Designing a nanobody against a polyketide cyclase

A tryptophan in a proline-dotted loop is the landmark of this site, which also takes in helices and strands. The target is a TcmI family type II polyketide cyclase from Umezawaea.

Target sequence: MYRSLLVARFDPKDADVIAKVFAESDRTEMPHLLGASSRTLFRFHDLYLHLIESAVDIGENIGKVRDHPLFQDVNTKLSPYVQPYSPDWRGPRDAMATPFYTWEAR

Starting nanobody: QVQLQESGGGLVQPGGSLRLSCAASGFTFSSLAMRWYRQAPGEEREFVAFINKDGSTINYADSVKGRFTISRDNGKNTLYLQMNSLKPEDTAVYFCVAEVGILSESWGQGTQVTVSS

Predicted structure:
Amino acid sequence: MYRSLLVARFDPKDADVIAKVFAESDRTEMPHLLGASSRTLFRFHDLYLHLIESAVDIGENIGKVRDHPLFQDVNTKLSPYVQPYSPDWRGPRDAMATPFYTWEAR
Amino acid sequence: QVQLQESGGGLVQPGGSLRLSCAASGFTFSSLAMRWYRQAPGEEREFVAFINKDGSTINYADSVKGRFTISRDNGKNTLYLQMNSLKPEDTAVYFCVAEVGILSESWGQGTQVTVSS
Repeated sequence: MYRSLLVARFDPKDADVIAKVFAESDRTEMPHLLGASSRTLFRFHDLYLHLIESAVDIGENIGKVRDHPLFQDVNTKLSPYVQPYSPDWRGPRDAMATPFYTWEAR
Repeated sequence: QVQLQESGGGLVQPGGSLRLSCAASGFTFSSLAMRWYRQAPGEEREFVAFINKDGSTINYADSVKGRFTISRDNGKNTLYLQMNSLKPEDTAVYFCVAEVGILSESWGQGTQVTVSS
């Protein structure tokens, strides 16, 4: 089980429109191409928190789908609503949180 | 689909200046964070500068701080890089890059900058 957590800034009033963008994309083959098993979006003040759970590391699959029309479509539709989290932003990898502890029940 | 076209490159003497432009089309430019990258022959692409969608956050690579200025004109859908005090080490192809969403980016074709005596 892999967990990928993306963090960005947004206006929390845009949560419903963002949810509709993903609801549309998630009805296509896009989640399968990415290898996603589940997607959960959280709002916390002006923070956009995006958890993807997957059986595989999605980092490799992102590279493979980079130019795919469905991947470009969902990201194009998101662009008006999400912004870099940090003033030290240098690229998309700076949106990925790093796990520092994991526990699983038996 | 975002389309990006760089211009303004050329040959310049050390200590000289150039202004690069990047014209954007096919999407709303004012919603995109933008970057400049460069690639010297035989090297990997190197980050140069970042500007967020409204210009309130700007970052530079240490190698260009104080010499290069990134800016944008959202009314003209254009990104700029003012390059002053140019050095031979700045010789590279310069790329305009748009961040589309969080995980996607679009690259221009690049413009050559050559700093030589």

Every structure here is computed, and every gain or loss in binding is an estimate rather than a measurement. Numbering is sequential along each chain, not by antibody convention. Substitutions are always in the binder, and each variant is made from and compared with the best design so far, the incumbent.

1. Q: The starting design has no dependable placement, so its Ser31 (CDR1) and Lys53 (CDR2) have no known contacts. Which way does predicted affinity move with S31I and K53R? A: Upward, and both are kept. Ile31 rests on target Ser79 and Pro80, while Arg53 hydrogen-bonds to their backbone and lies against target Gln83. A greasy side chain suits proline and guanidinium suits backbone carbonyls, so either may help.

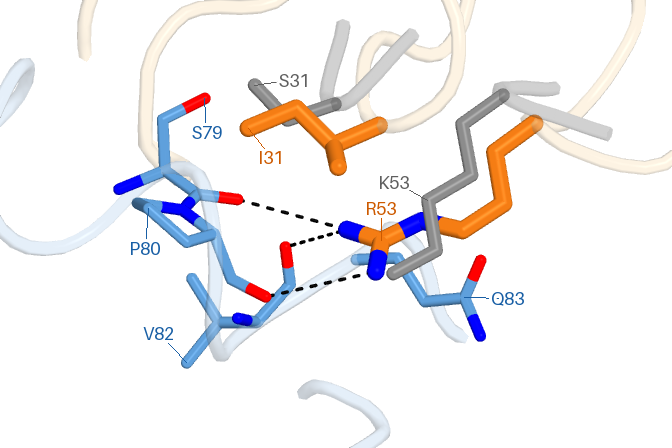
S31I and K53R near target Ser79, Pro80 and Gln83, with old side chains gray, new ones orange and target residues blue. Here and below, any dashes link polar atoms that lie close in one sampled model; the text follows the consensus of the predictions, so the two can differ.

2. Q: Binder Phe27 touches target Thr76 and Ser79, Ile31 touches Ser79 and Pro80, and CDR3's Ser104 touches Asn75. Is the F27W, I31T, S104Y variant predicted to bind more strongly or weakly? A: More weakly, with no reliable placement. Larger rings may crowd the target helix, or threonine may cover the proline less well.

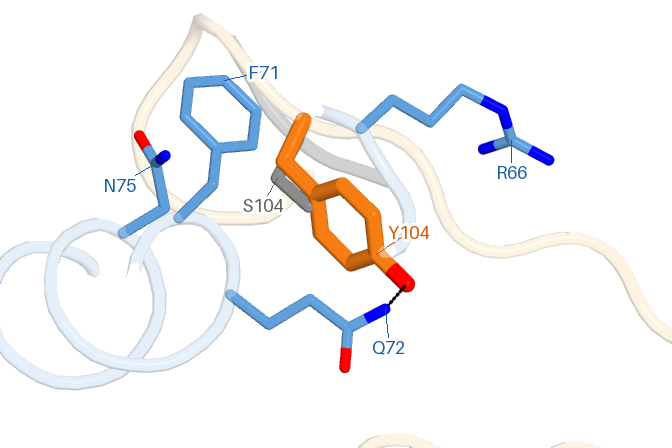
S104Y beside target Arg66, Phe71, Gln72 and Asn75.

3. Q: In CDR3, Val100 meets target Thr76, and Leu103 nestles among target Leu6, Ile62 and Phe71. Would V100T and L103M, with F27L beside the target helix, strengthen the modelled grip? A: No, it weakens greatly, and the complex becomes uncertain. The substitutions look mild, but these nonpolar contacts may depend on exact shape.

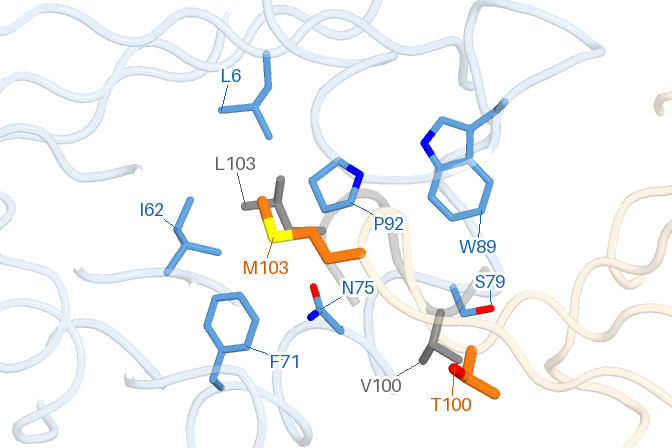
L103M and V100T with target Leu6, Ile62, Phe71 and Asn75.

4. Q: CDR2's Asn59 grazes the target loop from Pro87 to Arg90, and Leu103 occupies its hydrophobic patch. True or false: the N59G, L103Y variant is predicted to bind less tightly. A: True, by far, and it finds no settled position. Tyrosine may fit the patch poorly, while glycine may loosen CDR2.

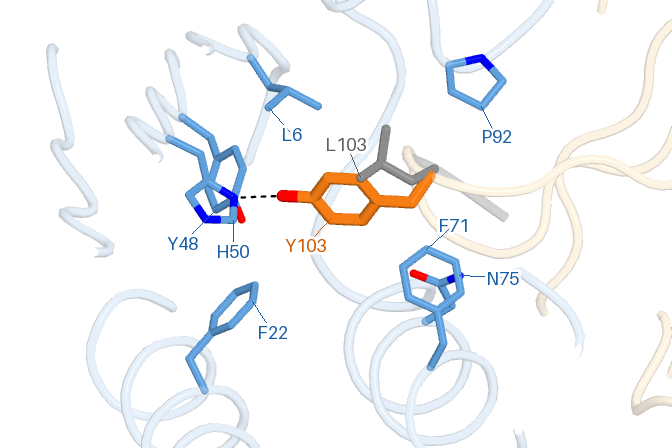
L103Y among target Leu6, Phe22, Tyr48 and Phe71.

5. Q: CDR1's Ala33 touches target Pro84, and Arg53 bonds to the backbone of target Ser79 and Pro80. Where does predicted affinity go with A33Y and R53H? A: Sharply downward, leaving no trustworthy contacts. Histidine lacks arginine's reach, and tyrosine may need more room than alanine leaves.

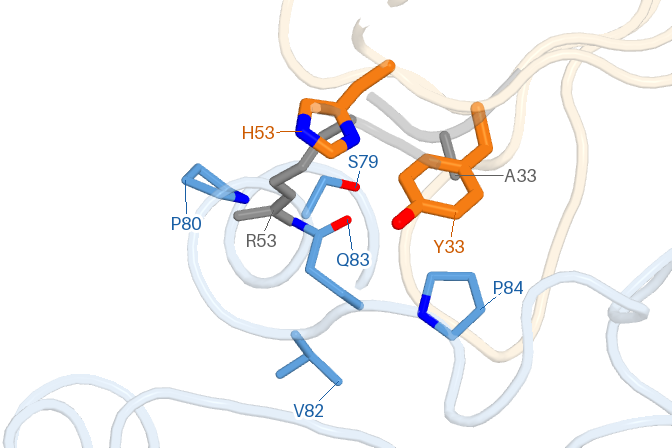
A33Y and R53H beside target Ser79, Pro80, Gln83 and Pro84.

6. Q: CDR1's Leu32 only brushes target Ser79, and Val100 sits against target Thr76. Is the L32K, V100I variant a stronger or weaker binder in the model? A: Much weaker, with its placement in doubt. Lysine could disturb CDR1's own packing, or isoleucine could alter the fit against the helix.

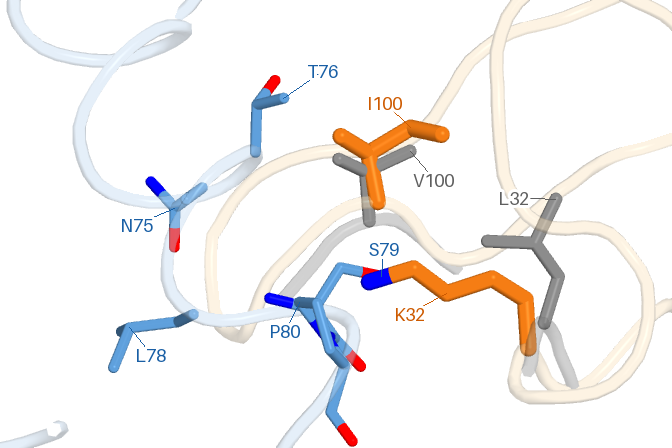
L32K and V100I, laid onto the earlier design's pose, near target Asn75, Thr76 and Ser79.

7. Q: Binder Ala33 contacts target Pro84, and Ser104 contacts target Asn75. Would A33D and S104N strengthen predicted binding? A: Yes, and both carry forward. Asp33 stays on Pro84, while Asn104 keeps Asn75, adds target Phe71 and hydrogen-bonds to the backbone of target Arg66. The amide's extra reach plausibly helps, though hydrogen bonds to target Trp89 and Arg90 also rearrange.

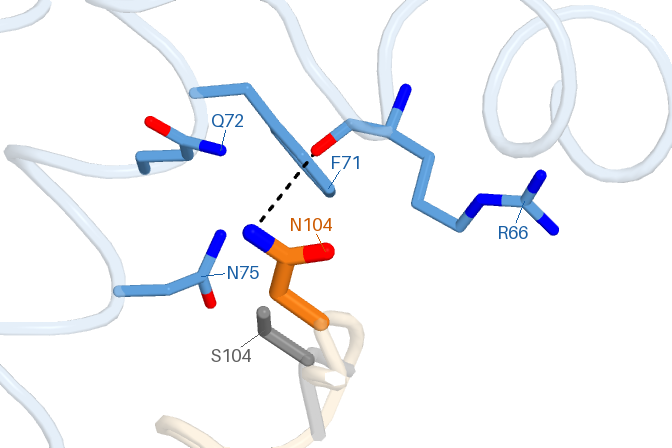
S104N with target Arg66, Phe71, Gln72 and Asn75.

8. Q: CDR2's Phe50 lies against target Pro84 and Trp89, and Asn104 bonds to target Arg66. True or false: F50R with N104L loosens the computed grip. A: True. Arg50 merely skims target Gln83 and Pro84. Leu104 touches target Arg66, Phe71, Gln72 and Asn75, but its side chain cannot hydrogen-bond. Losing the aromatic contact or that bond could explain the decline.

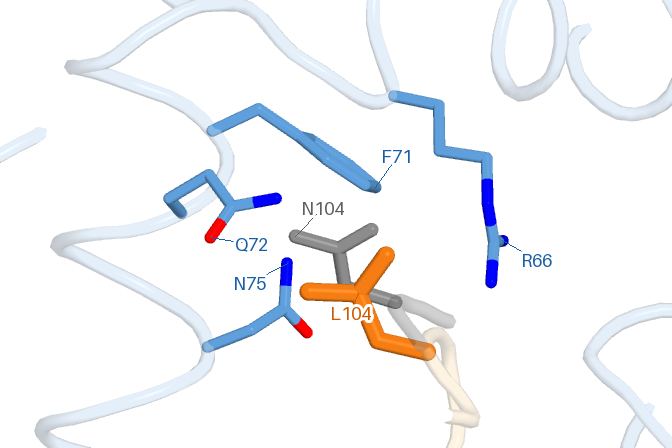
N104L against target Arg66, Phe71, Gln72 and Asn75.

9. Q: Binder Ile31 now touches target Pro80, Val100 touches Asn75 and Thr76, and CDR3's Ile102 touches Ala8 and Val82. Which way does predicted affinity move with I31E, V100A and I102N? A: Far downward, and no clear arrangement emerges. Each substitution shrinks a nonpolar side chain or makes it polar, probably giving up hydrophobic contact.

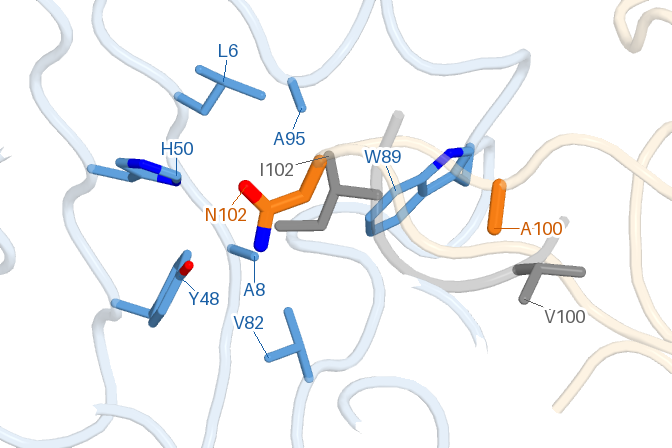
I102N and V100A with target Leu6, Ala8, Val82 and Trp89.

10. Q: Ile31 and Val100 rest on the target helix, and Leu103 on target Leu6, Ile62 and Phe71. Is the I31D, V100L, L103R variant expected to be stronger or weaker? A: Much weaker, and it cannot be placed reliably. Burying arginine's charge among hydrocarbons is a likely cost, though the other substitutions may contribute.

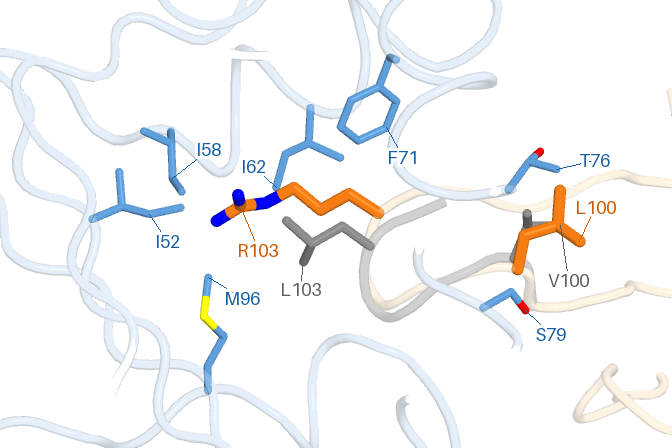
L103R and V100L, laid onto the earlier design's pose, with target Ile62, Phe71 and Thr76.

11. Q: Binder Asn59 now bonds to the backbone of target Pro87 and Trp89, Asn104 bonds to that of Arg66, and Ile102 touches Ala8 and Val82. Would N59F, I102V and N104F tighten the modelled grip? A: No, it slackens greatly, and the placement turns doubtful. Phenylalanine side chains cannot replace the amides' hydrogen bonds, and valine may leave a gap.

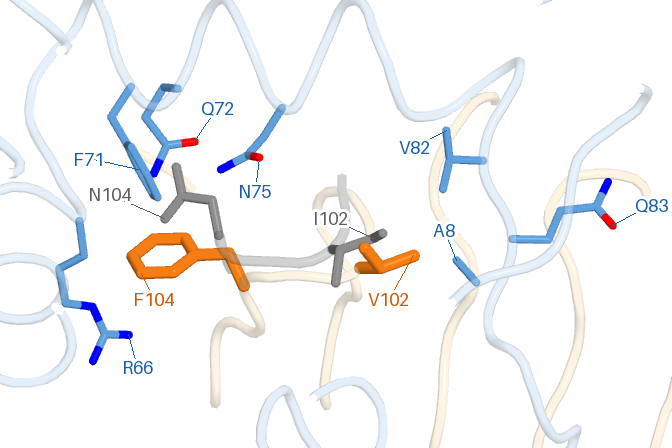
I102V and N104F with target Ala8, Arg66, Phe71 and Val82.

12. Q: Phe27 covers target Thr76 and Ser79, while Val100 meets target Asn75 and Thr76. True or false: the F27V, V100N variant is predicted to bind less tightly. A: True, by a wide margin, with no dependable complex. Both substitutions remove nonpolar surface, perhaps weakening the hold on this helix.

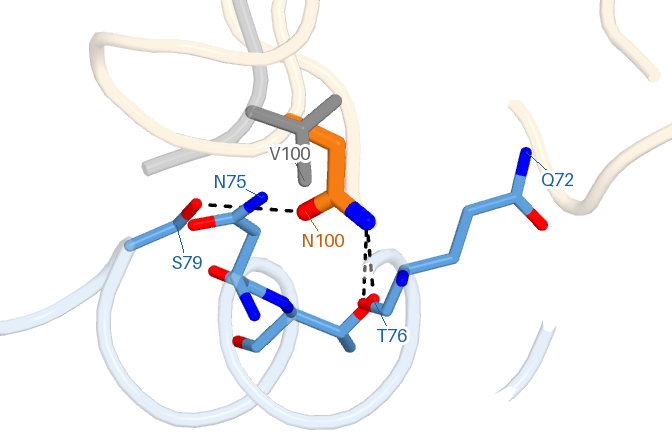
V100N near target Gln72, Asn75, Thr76 and Ser79.

13. Q: CDR2's Thr57 skims target Ser86 and Pro87, and the backbone of CDR3's Gly101 hydrogen-bonds to target Asn75 and Ser79. Where does computed affinity go with T57I and G101N? A: Steeply downward, and the position is unresolved. Glycine may permit a close approach that a side chain obstructs, although T57I could share the blame.

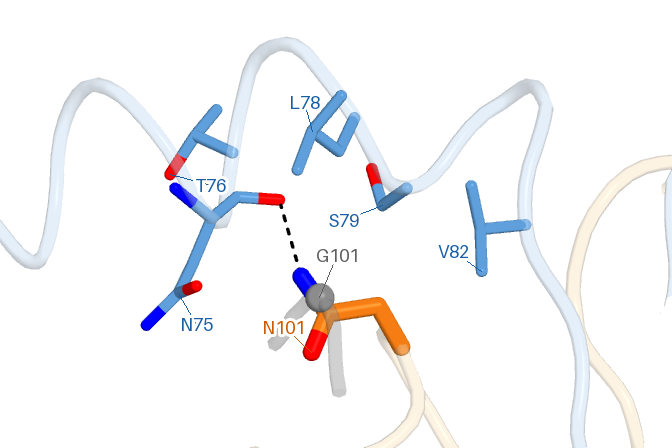
G101N beside target Asn75, Leu78, Ser79 and Val82.

14. Q: CDR1's Arg35 touches target Gly91, CDR3's Glu99 hydrogen-bonds to target Trp89, and Ile102 touches target Ala8 and Val82. Is the R35S, E99Y, I102L variant predicted to be stronger or weaker? A: Much stronger, and it becomes the incumbent. Tyr99 lies against target Trp89, Gly91 and Pro92 and bonds to the Arg90 backbone. Leu102 keeps its partners and adds target Pro84 and Trp89, while Ser35 only grazes Arg90. Fuller nonpolar cover of the tryptophan is the likely gain, perhaps with serine making room.

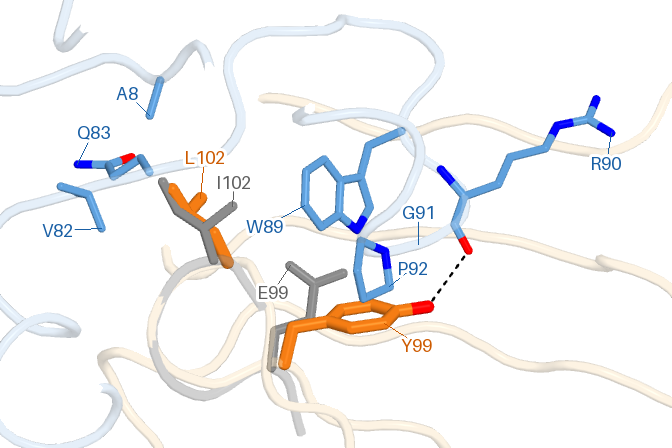
E99Y and I102L with target Ala8, Val82, Trp89, Arg90 and Pro92.

15. Q: Asp33 touches target Pro84, Asn104 now just rests on target Phe71 and Asn75, and CDR3's Glu105 forms a salt bridge with target Arg66 and touches Pro92. Would D33N, N104F and E105D strengthen predicted binding? A: No, they weaken it greatly. Asn33 and Asp105 keep their partners, and Phe104 adds target Arg66 and Gln72. However, binder Phe50 and Leu102 lose target Pro84, and Leu103 loses Ile62, suggesting that the binder shifts off its hydrophobic supports.

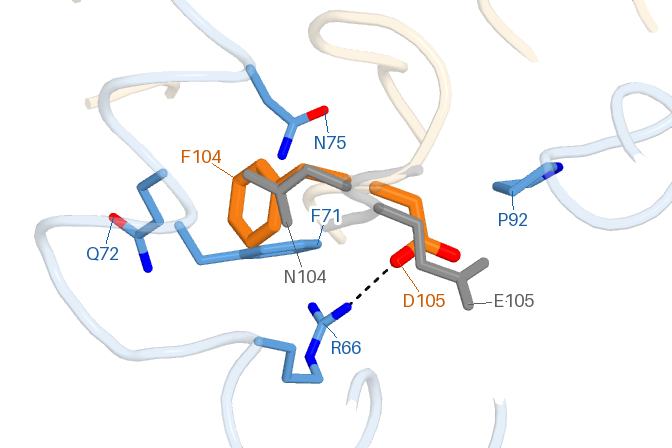
N104F and E105D with target Arg66, Phe71, Asn75 and Pro92.

16. Q: Binder Phe27 meets target Thr76, Ile31 meets Ser79 and Pro80, and Leu103 meets Leu6, Ile62 and Phe71. True or false: F27V, I31Y and L103D reduce predicted affinity. A: True, severely. Val27 scarcely reaches Thr76, Tyr31 keeps the same neighbours, and Asp103 retains only Phe71. A short, charged side chain probably serves this hydrophobic patch badly.

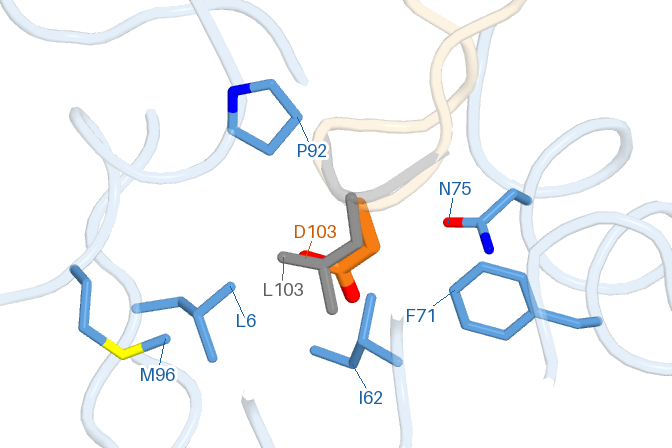
L103D with target Leu6, Ile62 and Phe71.

17. Q: Tyr99 and Leu102 both contact target Trp89, with Tyr99 also bonding to the target's Arg90 backbone. Which way does predicted affinity move with Y99W and L102Q? A: Downward. Trp99 touches target Arg90, Gly91 and Pro92 but loses that bond. Gln102 turns to target Leu6 and Tyr48 and hydrogen-bonds with His50 and, through its backbone, Asn75. Both leave Trp89, which the new bonds apparently cannot make up for.

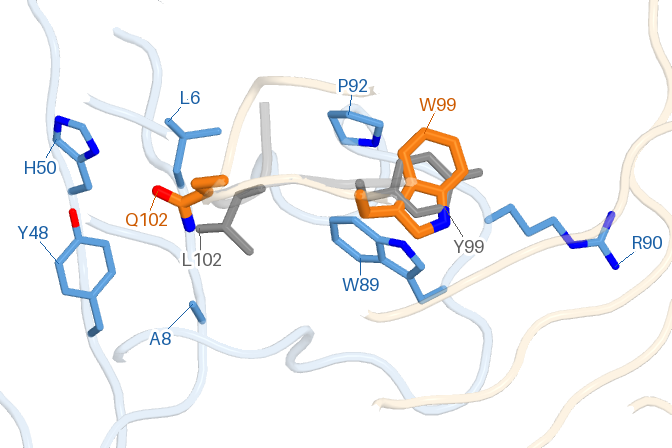
Y99W and L102Q with target Leu6, Tyr48, His50, Trp89 and Pro92.

The best design is variant 14, carrying S31I, A33D, R35S, K53R, E99Y, I102L and S104N. It has a confidently modelled interface and is predicted to bind far better than the start.

Final nanobody: QVQLQESGGGLVQPGGSLRLSCAASGFTFSILDMSWYRQAPGEEREFVAFINRDGSTINYADSVKGRFTISRDNGKNTLYLQMNSLKPEDTAVYFCVAYVGLLNESWGQGTQVTVSS

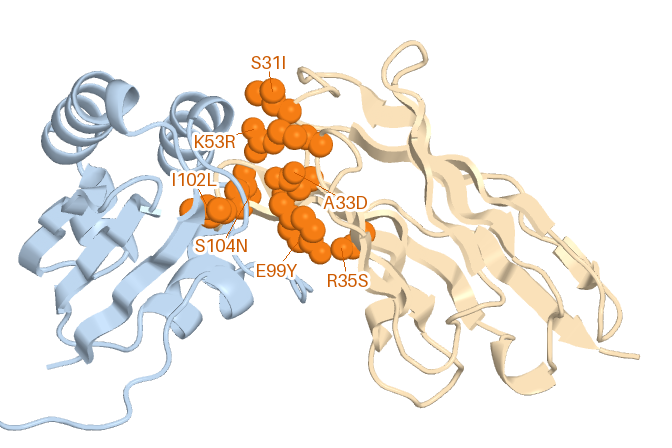
The whole final complex, with the target pale blue, the binder pale orange and side chains that differ from the start as orange spheres.

What does this target want? Substitutions always came in groups, so individual roles remain inferences. The predictions favor aromatic and aliphatic cover around target Trp89, supplied by binder Phe50, Tyr99 and Leu102, and a leucine at binder position 103 for target Leu6, Ile62 and Phe71. Along the target helix, they favor the binder's nonpolar Phe27, Ile31 and Val100, with glycine at 101. Polar support comes from binder Arg53 and Tyr37 bonding to target backbone, a modest amide at 104, and Glu105 pairing with target Arg66.

The predictions argue against polar or charged side chains at binder positions 31, 102 and 103, and against bulky ones at 104. Even conservative swaps deserve caution, since every variant that replaces Phe27, Val100 or Leu103 is predicted to bind less well.